The starting design is an antibody Fv modelled against a PadR family transcriptional regulator from the Terrabacteria group, with its loops lying across a surface of helices, strands and connecting turns. All structures and binding outcomes described here are computed, and none has been measured.

Target sequence: MIDDQLKKGSTHTLILAVLETAPLHGYAIAREIESRSKDALKMNEGSLYPALRSLEREGFIVGTWETQESGPARRVYTLTESGHGELAEKRARWQSFSEAVNGVLGDPFPGGRNNVPQPA

Starting design: VH: EVQLVESGGGLVQPGGSLRLSCAASGFDFKYSLMNWVRQAPGKGLEWVGEIKYKSLGYTTHYAESVKGRFTISRDDSKNSLYLQMNSLKTEDTAVYYCARLPKHPPRSGSYRNNVEPWGQGTTVTVSS VL: DIVMTQTPLSLSVTPGQPASISCKSSQSLLLTNDRTALNWVLQKPGQSPQRLIYEVSNRDSGVPDRFSGSGSGTDFTLKISRVEAEDVGVYYCMQNLELVTFGQGTKLEIK

The predicted pose of the binder on its target:
């Protein structure tokens, strides 16, 4: 099933992508992934939390505690300088991979080229 | 090659203003937290301030000795960092460096975002 | 502000002998992921500063293995196992946990 491939290779990239524009706490990261994917990509805490810890250990994100007016403090994650670089590399790899796969899977024209736009 | 080049230093009278520039190349400037550091003649290094990158709102922070008088800005389309210095004092006389001082280098150590370039410096002299 | 205190402020060392520089911070430099925001910077005569060591003990690219860093919390040490002529300059510890501050510098000279 395609869901297993998603867990293996894309969870880190999805987290990095949603943090690209602003810091977010863990629940907001999961909500943003689901929203941008129109609920096609569901994130549970069992996959999200280990990915956040792994990314933080690598130095791609950093978590800080923010106090709230009511309720417990929450951990807000920020994309680091190296996290931006890692996201850029993962995007480039995806683009190259997608071009290669579409070259094989694309509509074979007699003598033609595949000009299908690639995801960014 | 990774490079930072400062310019705009010179002689200025107390109370005057000066604008320093720093041209960056060879690294991903738009995602880099950038710093100004100065060194008065015969003295140690003194951090002046920082400016964060776009995803952190380009926020700035300053050393108390310059707060309210100095303004850091950046232009990511030109890979350029700026320091506007107003109400200059004789104690602002120094060599001014722009520098990238990375806070969260990757553990794997192979990413180009773990470089710490410094410029060659530009000299500011504030004297009457 | 986190205050960084270096000792000694000056060292004069016979070539081939060891050198040791201490740096003490006014508060812990420990980050949330067990990393420590302590760096060592060298400024050779007439040159711009250059990072030697990041995160306490990691040598930057091109730094000889005679340089080593150690410590934790608030107490840190830079050691040079055998000082060479090219090691002369001013050594700074630097914290980047909260903003940035430098120690006063330790001038290393050859006697």
């Amino acid at each position: 099933m395609i869901d297993d491939q998603l867990k293996k290779g894309s969870t880190h990239t999805l987290i990095l992508a949603v943090l690209e524009t602003a810091p977010l706490h863990g629940y907001a990261i999961a909500r943003e992934i689901e929203s941008r994917s129109k609920d096609a990509l569901k994130m549970n805490e069992g996959s999200l939390y280990p990915a956040l810890r792994s990314l933080e250990r690598e130095g791609f994100i950093v978590g800080t505690w923010e106090t709230q007016e009511s309720g417990p403090a929450r951990r807000v994650y920020t994309l680091t300088e190296s996290g931006h670089g890692e996201l850029a590399e993962k995007r480039a790899r995806w683009q190259s991979f997608s071009e290669a796969v579409n070259g094989v899977l694309g509509d074979p024209f007699p003598g033609g080229r595949n000009n299908v736009p690639q995801p960014a | 090659e990774v490079q930072l080049v400062e310019s705009g230093g010179g002689l200025v009278q107390p109370g005057g203003s000066l604008r320093l520039s720093c041209a960056a190349s060879g690294f991903d400037f738009k995602y880099s937290l950038m710093n100004w550091v100065r060194q008065a003649p015969g003295k140690g290094l003194e951090w002046v301030g920082e400016i964060k990158y776009k995803s952190l709102g380009y926020t700035t922070h300053y050393a108390e000795s310059v707060k309210g008088r100095f303004t850091i800005s950046r232009d990511d389309s030109k890979n350029s960092l700026y320091l506007q210095m107003n109400s200059l004092k004789t104690e602002d006389t120094a060599v001014y460096y722009c520098a990238r001082l990375p806070k969260h280098p990757p553990r794997s150590g192979s990413y180009r975002n773990n470089v710490e370039p410094w410029g060659q410096g530009t000299t500011v002299t504030v004297s009457s | 502000d986190i205050v960084m205190t270096q000792t000694p402020l000056s060292l004069s060392v016979t070539p081939g002998q060891p050198a040791s520089i201490s740096c003490k911070s006014s508060q812990s430099l420990l980050l949330t992921n067990d990393r420590t925001a302590l760096n060592w910077v060298l400024q050779k005569p007439g040159q711009s500063p250059q990072r030697l060591i990041y995160e306490v003990s990691n040598r930057d690219s091109g730094v000889p293995d005679r340089f080593s860093g150690s410590g934790s919390g608030t107490d840190f040490t830079l050691k040079i196992s055998r000082v060479e002529a090219e090691d002369v300059g001013v050594y700074y510890c630097m914290q980047n946990l909260e903003l940035v501050t430098f120690g006063q510098g330790t001038k290393l000279e050859i006697k």

Binder residues carry the prefix H: (heavy chain) or L: (light chain) and are numbered sequentially along each chain, not by an antibody scheme. Target residues have no prefix.

The heavy chain supplies most of the interface. Glu81 forms a salt bridge with H:Arg100 and a hydrogen bond with the backbone of H:Leu33, while H:Tyr53 hydrogen-bonds to the backbone of Leu79 and Glu81. His84 meets H:Tyr31, H:Tyr53 and H:Ser55. Along CDR-H3, H:His104 rests against Val62 and Thr80, H:Pro106 lies on Phe60 and Ser82, and H:Arg107 bonds to the backbone of Arg57 and Glu58. L:Asn33 and L:Arg35 add hydrogen bonds to the backbone of Glu56 and Arg57, respectively.

Each mutant is made from, and compared with, the incumbent, meaning the best design so far.

## Mutant 1: H:Tyr111 and L:Asp34

Changing H:tyrosine 111 to arginine and L:aspartate 34 to glycine probably makes no difference to predicted binding. The tyrosine only grazes Glu86 and Glu89, and the arginine finds no lasting partner despite their complementary charge. Neither residue at L:34 engages the target, although L:Asn33 now settles against Glu56. The starting design remains the incumbent.

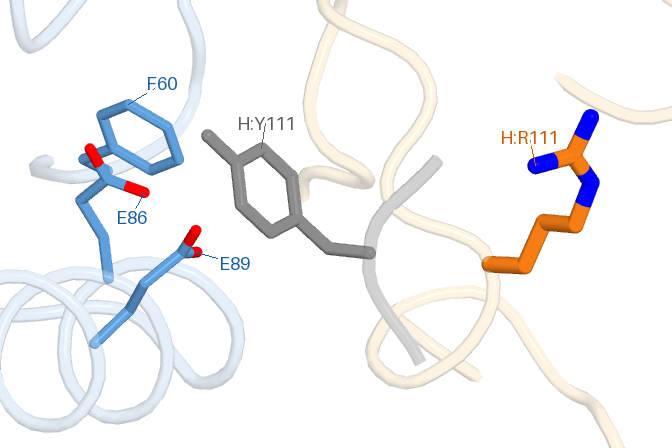
H:tyrosine 111 to arginine near Phe60, Glu86 and Glu89, with the old side chain gray, the new one orange and target residues blue. Throughout, dashed lines are the polar contacts of just the one model drawn; only those that persist from model to model count as bonds in the text.

## Mutant 2: H:Ser108 and L:Thr32

Following substitution of H:serine 108 to arginine and L:threonine 32 to glutamate, computed affinity is maintained. Two marginal contacts become salt bridges, H:Arg108 with Glu58 and L:Glu32 with Arg75. Such pairs may only repay the cost of stripping water from their charges and ordering long side chains. Neither substitution is kept.

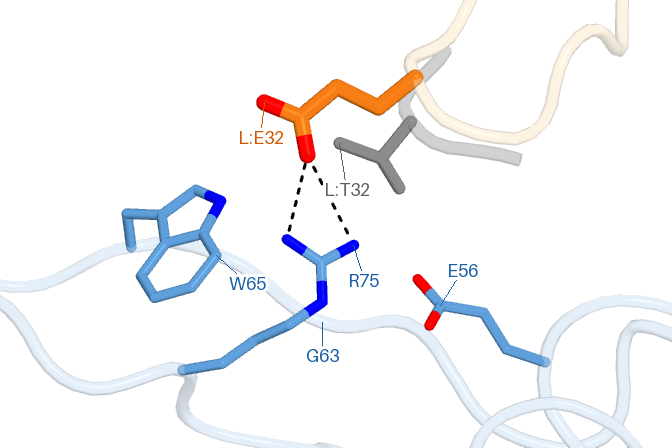
L:threonine 32 to glutamate, with Glu56, Gly63, Trp65 and Arg75.

## Mutant 3: H:Ser32 and H:Arg107

With H:serine 32 and H:arginine 107 both changed to tyrosine, the interface is predicted to become much weaker. In the incumbent, the serine sits at the edge of Glu81, and the arginine holds Arg57 and Glu58 despite sharing a charge with the former. The mutant cannot be placed reliably and is discarded. Losing that hold or crowding Glu81 could each be responsible.

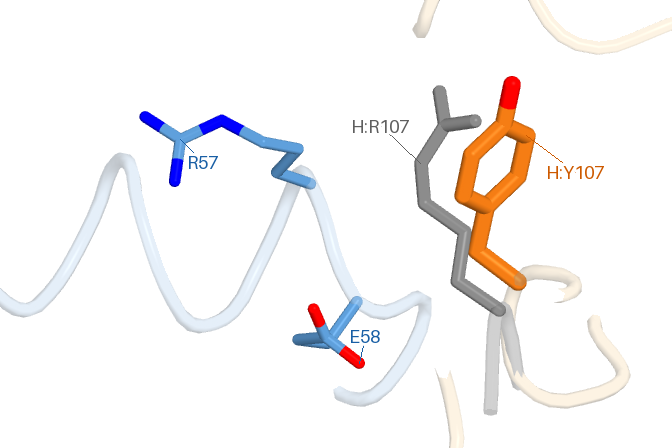
H:arginine 107 to tyrosine, with Arg57 and Glu58.

## Mutant 4: H:Ser32 and H:Arg112

Changing H:serine 32 and H:arginine 112 to lysine probably impairs binding, according to the prediction. The original residues only brush Glu81 and Glu89, respectively. Lysine might seem suited to either acidic neighbour, but no dependable arrangement of the complex emerges, so the contacts leave the loss unexplained. The incumbent stands.

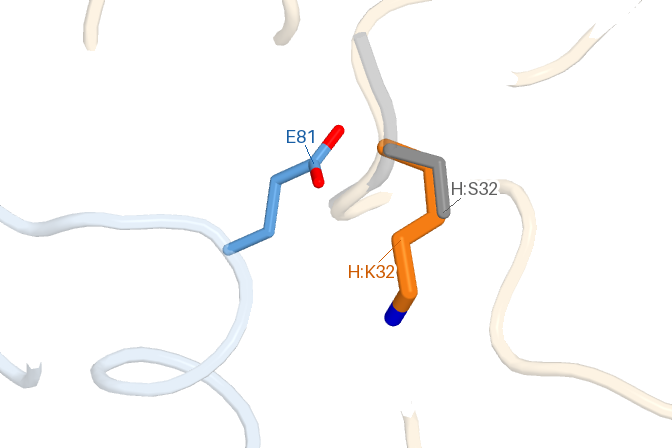
H:serine 32 to lysine, with Glu81.

## Mutant 5: H:Tyr31 and H:Tyr111

After substitution of H:tyrosine 31 to alanine and H:tyrosine 111 to phenylalanine, predicted affinity decreases sharply, and both are dropped. The mutant's position on the target is uncertain. Alanine removes a ring that lies against His84, whereas phenylalanine removes only a hydroxyl from a peripheral residue. The first is the likelier cause, though the two are not separated.

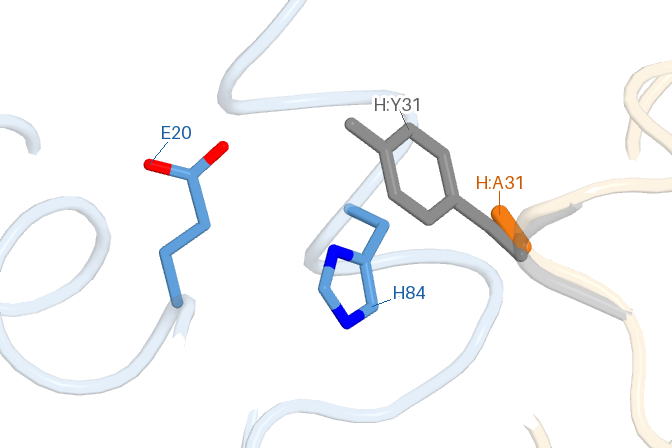
H:tyrosine 31 to alanine near Glu20 and His84, with the mutant superimposed on the earlier design's pose.

## Mutant 6: H:Pro102 and H:His104

Under the substitutions H:proline 102 to isoleucine and H:histidine 104 to tryptophan, the interface is expected to become stronger. Isoleucine, like proline, scarcely reaches Glu81. Tryptophan keeps the histidine's packing against Val62 and Thr80 and its backbone hydrogen bond to Ser82. With the partners unchanged, the gain may reflect a larger ring covering the same patch more fully, or a loop freed from proline's constraint. Both substitutions enter the incumbent.

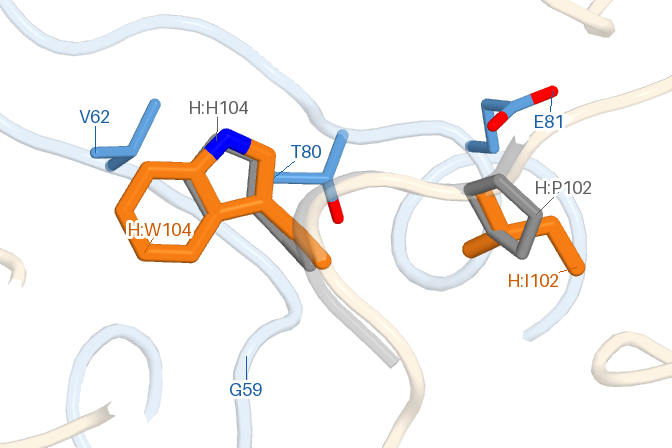
H:histidine 104 to tryptophan and H:proline 102 to isoleucine, with Gly59, Val62, Thr80 and Glu81.

## Mutant 7: H:Ser55 and L:Thr32

Changing H:serine 55 to leucine and L:threonine 32 to glutamate is predicted to impair binding. The serine touches Thr21 and hydrogen-bonds to His84, while the threonine has no stable partner. The mutant docks differently, with H:Leu55 against the target's Leu24 and Glu32, and L:Glu32 skimming Gly63, Thr64 and Trp65. Because the whole binder moves, this says little about either residue's fit at the original site. The pair is set aside.

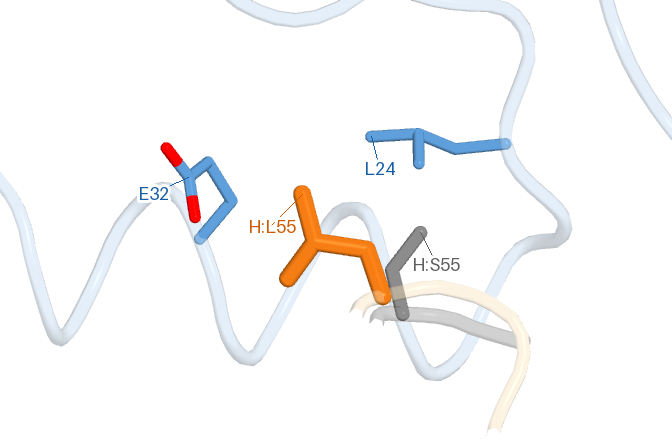
H:serine 55 to leucine near the target's Leu24 and Glu32, with the old binder superimposed on the new pose.

## Mutant 8: H:Ser55 and H:Tyr111

Following substitution of H:serine 55 to leucine and H:tyrosine 111 to arginine, modelled affinity stays at the incumbent's level. Leucine gives up the His84 hydrogen bond and nestles against Thr21, Ala22 and Leu79, plausibly an even exchange. Neither residue at H:111 holds the target. Added contacts elsewhere, including H:Asn113 with Gly85 and L:Arg35 with Arg57, bring no net advantage, and nothing is carried forward.

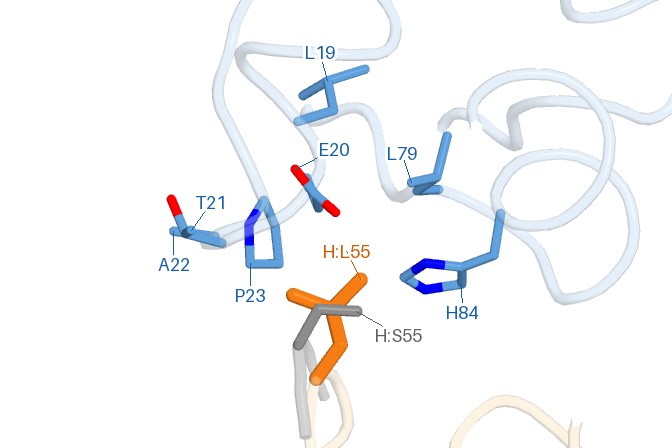
H:serine 55 to leucine, with Thr21, Ala22, Leu79 and His84 among the surrounding residues.

## Mutant 9: H:Ser108 and H:Asn113

With H:serine 108 changed to arginine and H:asparagine 113 to leucine, the predicted interface becomes neither stronger nor weaker. In this incumbent the serine already hydrogen-bonds to Glu58, so the arginine's salt bridge replaces an existing polar contact. Leucine reaches Gly85 and Glu86, which the asparagine does not, and H:Pro106 gains Phe60, but H:Tyr53 slips off Thr80. These changes may cancel, and the incumbent is retained.

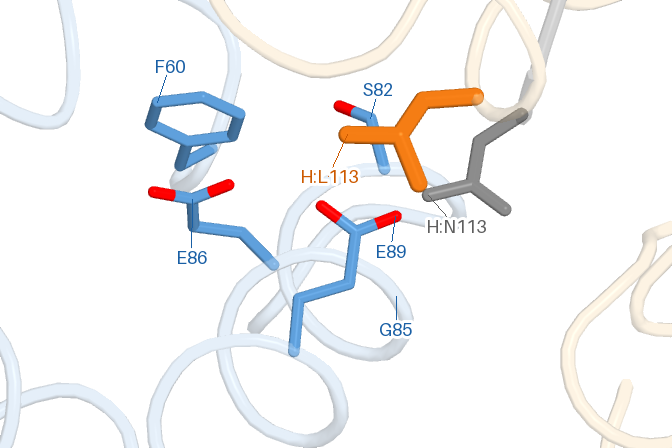
H:asparagine 113 to leucine, with Phe60, Ser82, Gly85, Glu86 and Glu89.

## Mutant 10: H:Ser55, H:Ser108 and H:Tyr111

Combining H:serine 55 to leucine, H:serine 108 to arginine and H:tyrosine 111 to arginine probably leaves computed binding unchanged. Leucine spreads over Thr21, Ala22, Thr78 and Leu79, H:Arg108 pairs with Glu58, and H:Arg111 stays unengaged. Meanwhile H:Tyr53 loses its packing against Thr80 and His84 and its bond to the Glu81 backbone. New contacts seem to come at the expense of old ones, and the combination is not adopted.

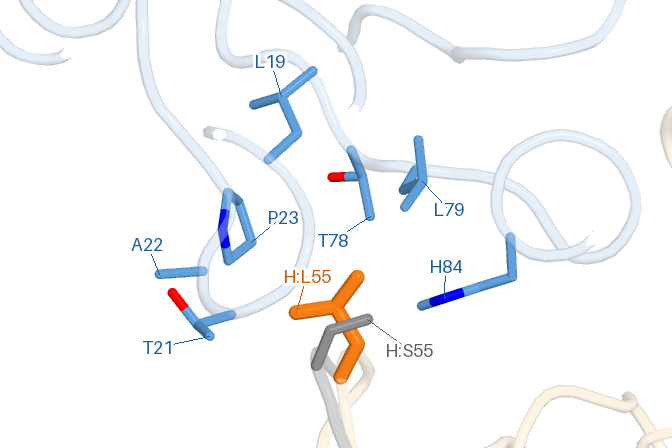
H:serine 55 to leucine, with neighbours including Thr21, Ala22, Thr78, Leu79 and His84.

## Mutant 11: H:Tyr31 and H:Leu33

Predicted affinity is maintained after substitution of H:tyrosine 31 to asparagine and H:leucine 33 to arginine. Asparagine still lies against His84 and adds a hydrogen bond to it, suggesting that an aromatic ring is dispensable here. Arginine preserves the backbone bond to Glu81, but loses the leucine's packing and forms no salt bridge. H:Tyr53 again leaves Thr80. The incumbent is unchanged.

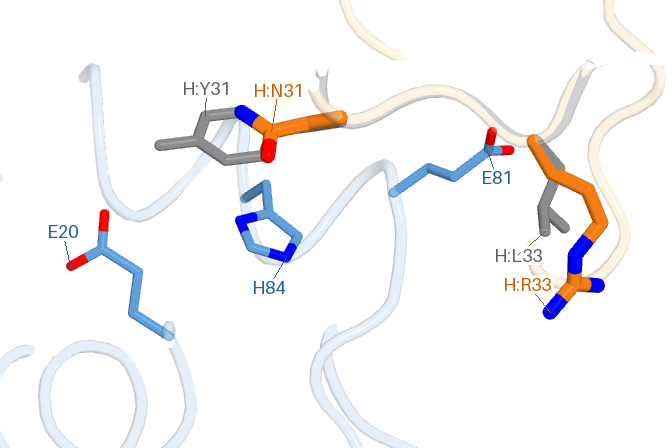
H:tyrosine 31 to asparagine and H:leucine 33 to arginine, with Glu20, Glu81 and His84.

## Mutant 12: H:Arg107 and H:Asn113

Under the substitutions H:arginine 107 to aspartate and H:asparagine 113 to alanine, the interface is expected to become far weaker. The arginine lies along Glu58, their backbones hydrogen-bonded, whereas the asparagine has no persistent contact. Aspartate would put a short acidic side chain beside that glutamate, so repulsion and lost packing are plausible, though there is no trustworthy model of the mutant complex. Both substitutions are rejected.

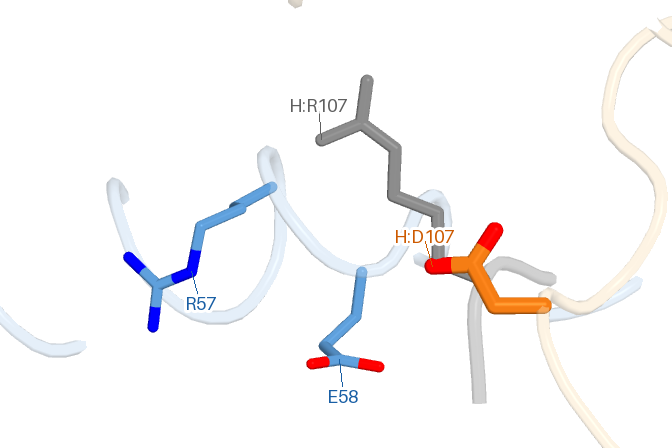
H:arginine 107 to aspartate near Arg57 and Glu58, with the mutant superimposed on the earlier design's pose.

## Mutant 13: H:Ile102, H:Arg107 and L:Arg35

Changing H:isoleucine 102 to tyrosine, H:arginine 107 to histidine and L:arginine 35 to asparagine is predicted to impair binding severely. H:Ile102 lightly touches Glu81, and L:Arg35 the stretch from Arg57 to Gly59, so only H:Arg107 has firm contacts to lose. Suspicion again falls on that position, but with three substitutions and no settled binding mode, the cause remains open. None is kept.

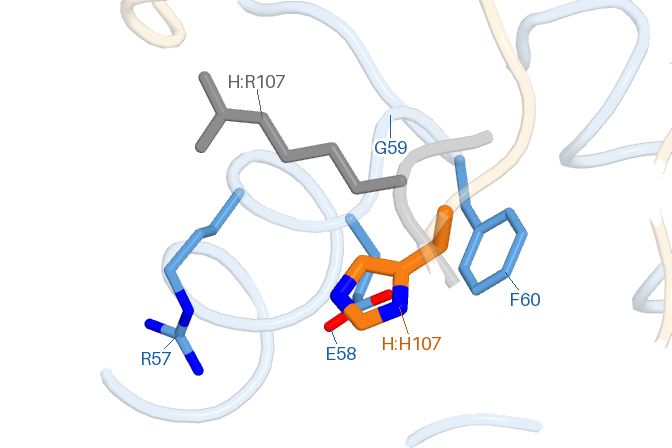
H:arginine 107 to histidine near Arg57, Glu58, Gly59 and Phe60, with the mutant superimposed on the earlier design's pose.

## Mutant 14: H:Tyr31 and H:Tyr53

Following substitution of H:tyrosine 31 to serine and H:tyrosine 53 to glutamate, computed affinity decreases greatly. Both rings contact His84 in the incumbent, and H:Tyr53 also engages Leu79, Thr80 and Glu81. Serine may be too short to reach His84, and glutamate may be repelled by Glu81. The mutant's placement is too uncertain to confirm either idea, and the tyrosines stay.

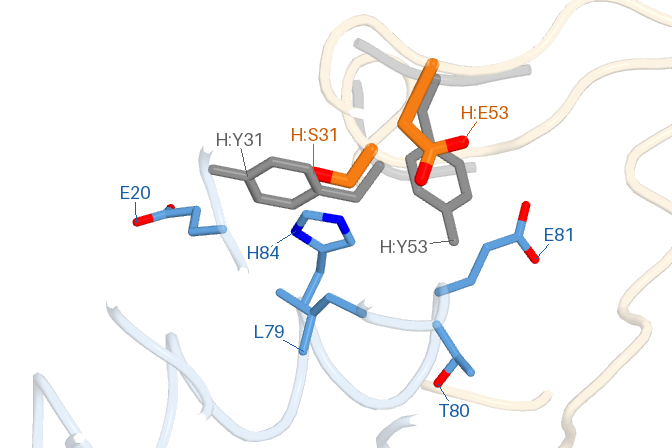
H:tyrosine 53 to glutamate and H:tyrosine 31 to serine, with Glu20, Leu79, Thr80, Glu81 and His84.

## Mutant 15: H:Ser55, H:Gly109 and L:Val100

With H:serine 55 changed to leucine, H:glycine 109 to serine and L:valine 100 to alanine, the modelled interface becomes stronger. Leucine trades the His84 bond for packing across Glu20, Thr21, Ala22 and Thr78. H:Arg107 and L:Arg35 both regain hydrogen bonds to the Arg57 backbone, while H:Tyr53 loses its Glu81 bond and His84 contact.

Neither H:109 nor L:100 contacts the target steadily, before or after. Since H:Leu55 brings no gain in earlier combinations, these two may contribute indirectly, perhaps through loop shape. All three substitutions pass into the incumbent.

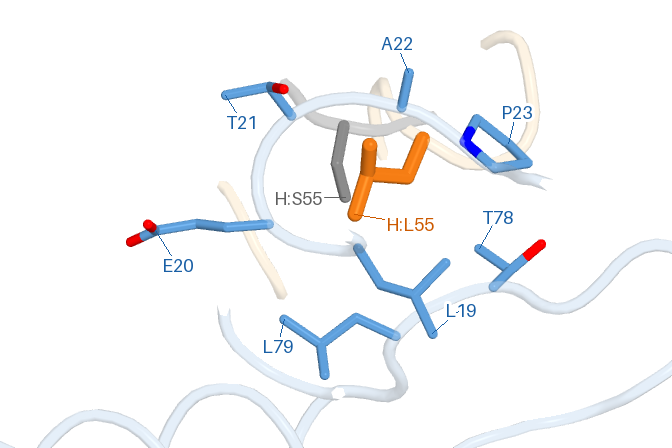
H:serine 55 to leucine, with neighbours including Glu20, Thr21, Ala22 and Thr78.

## Mutant 16: H:Arg100 and H:Tyr111

Changing H:arginine 100 to histidine and H:tyrosine 111 to arginine probably improves predicted binding. Histidine replaces the salt bridge to Glu81 with a hydrogen bond and close packing. H:Tyr111 contacts Phe60 and Glu86 in this incumbent. Its replacement abandons both, but the adjacent H:Arg112 now lies against Glu89 and forms a salt bridge with it. Earlier mutants containing H:Arg111 are neutral, so the benefit may come from the histidine or from a loop rearrangement particular to this background. Both substitutions are kept.

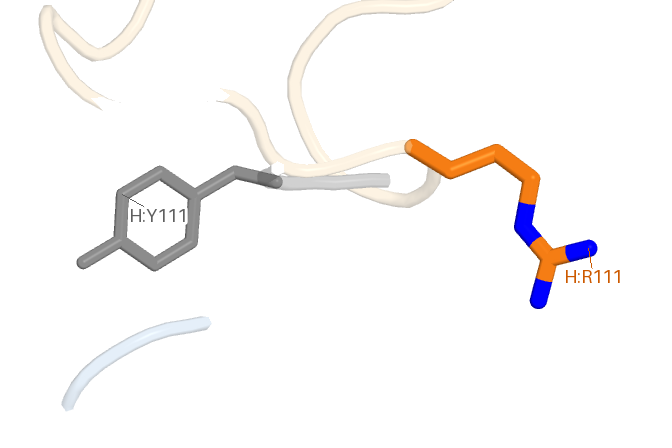
H:tyrosine 111 to arginine, with the old binder superimposed on the new pose and no target residue near enough to draw.

## The resulting design and the target's preferences

Mutant 16 is the best design overall and is predicted to bind far better than the start, with moderate confidence in its modelled interface. It carries H:Leu55, H:His100, H:Ile102, H:Trp104, H:Ser109, H:Arg111 and L:Ala100.

Final design: VH: EVQLVESGGGLVQPGGSLRLSCAASGFDFKYSLMNWVRQAPGKGLEWVGEIKYKLLGYTTHYAESVKGRFTISRDDSKNSLYLQMNSLKTEDTAVYYCAHLIKWPPRSSSRRNNVEPWGQGTTVTVSS VL: DIVMTQTPLSLSVTPGQPASISCKSSQSLLLTNDRTALNWVLQKPGQSPQRLIYEVSNRDSGVPDRFSGSGSGTDFTLKISRVEAEDVGVYYCMQNLELATFGQGTKLEIK

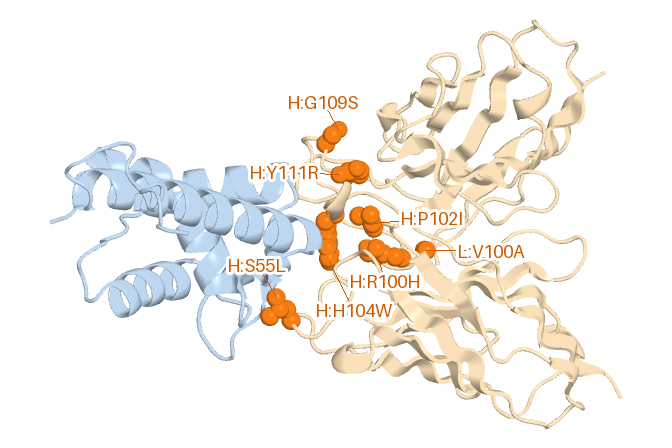
The final complex, with the target pale blue, the binder pale orange and side chains that differ from the start as orange spheres.

The predictions favor a binder that holds two stretches of the target, Thr78 to His84 and Glu56 to Glu58. On the first, they favor tyrosine at H:53 for the Leu79 backbone, a large aromatic at H:104 over Val62 and Thr80, and a hydrogen-bonding partner for Glu81 at H:100, where a salt bridge appears unnecessary. H:31 seems to need a side chain that reaches His84, as tyrosine and asparagine do. Leucine at H:55 fits against Thr21 and Ala22, although its value depends on the accompanying substitutions. On the second stretch, they favor arginine at H:107, supported by polar contacts from H:Ser108, L:Asn33, L:Asp34 and L:Arg35.

The predictions disfavor replacing H:Arg107, shrinking H:31 to alanine or serine, placing an acid at H:53, and enlarging H:Ser32 to tyrosine or lysine, though each warning rests on combined substitutions. Extra salt bridges from H:108 or L:32 bring no evident benefit. What the predictions favor most is close packing that preserves hydrogen bonds to the target's exposed backbone.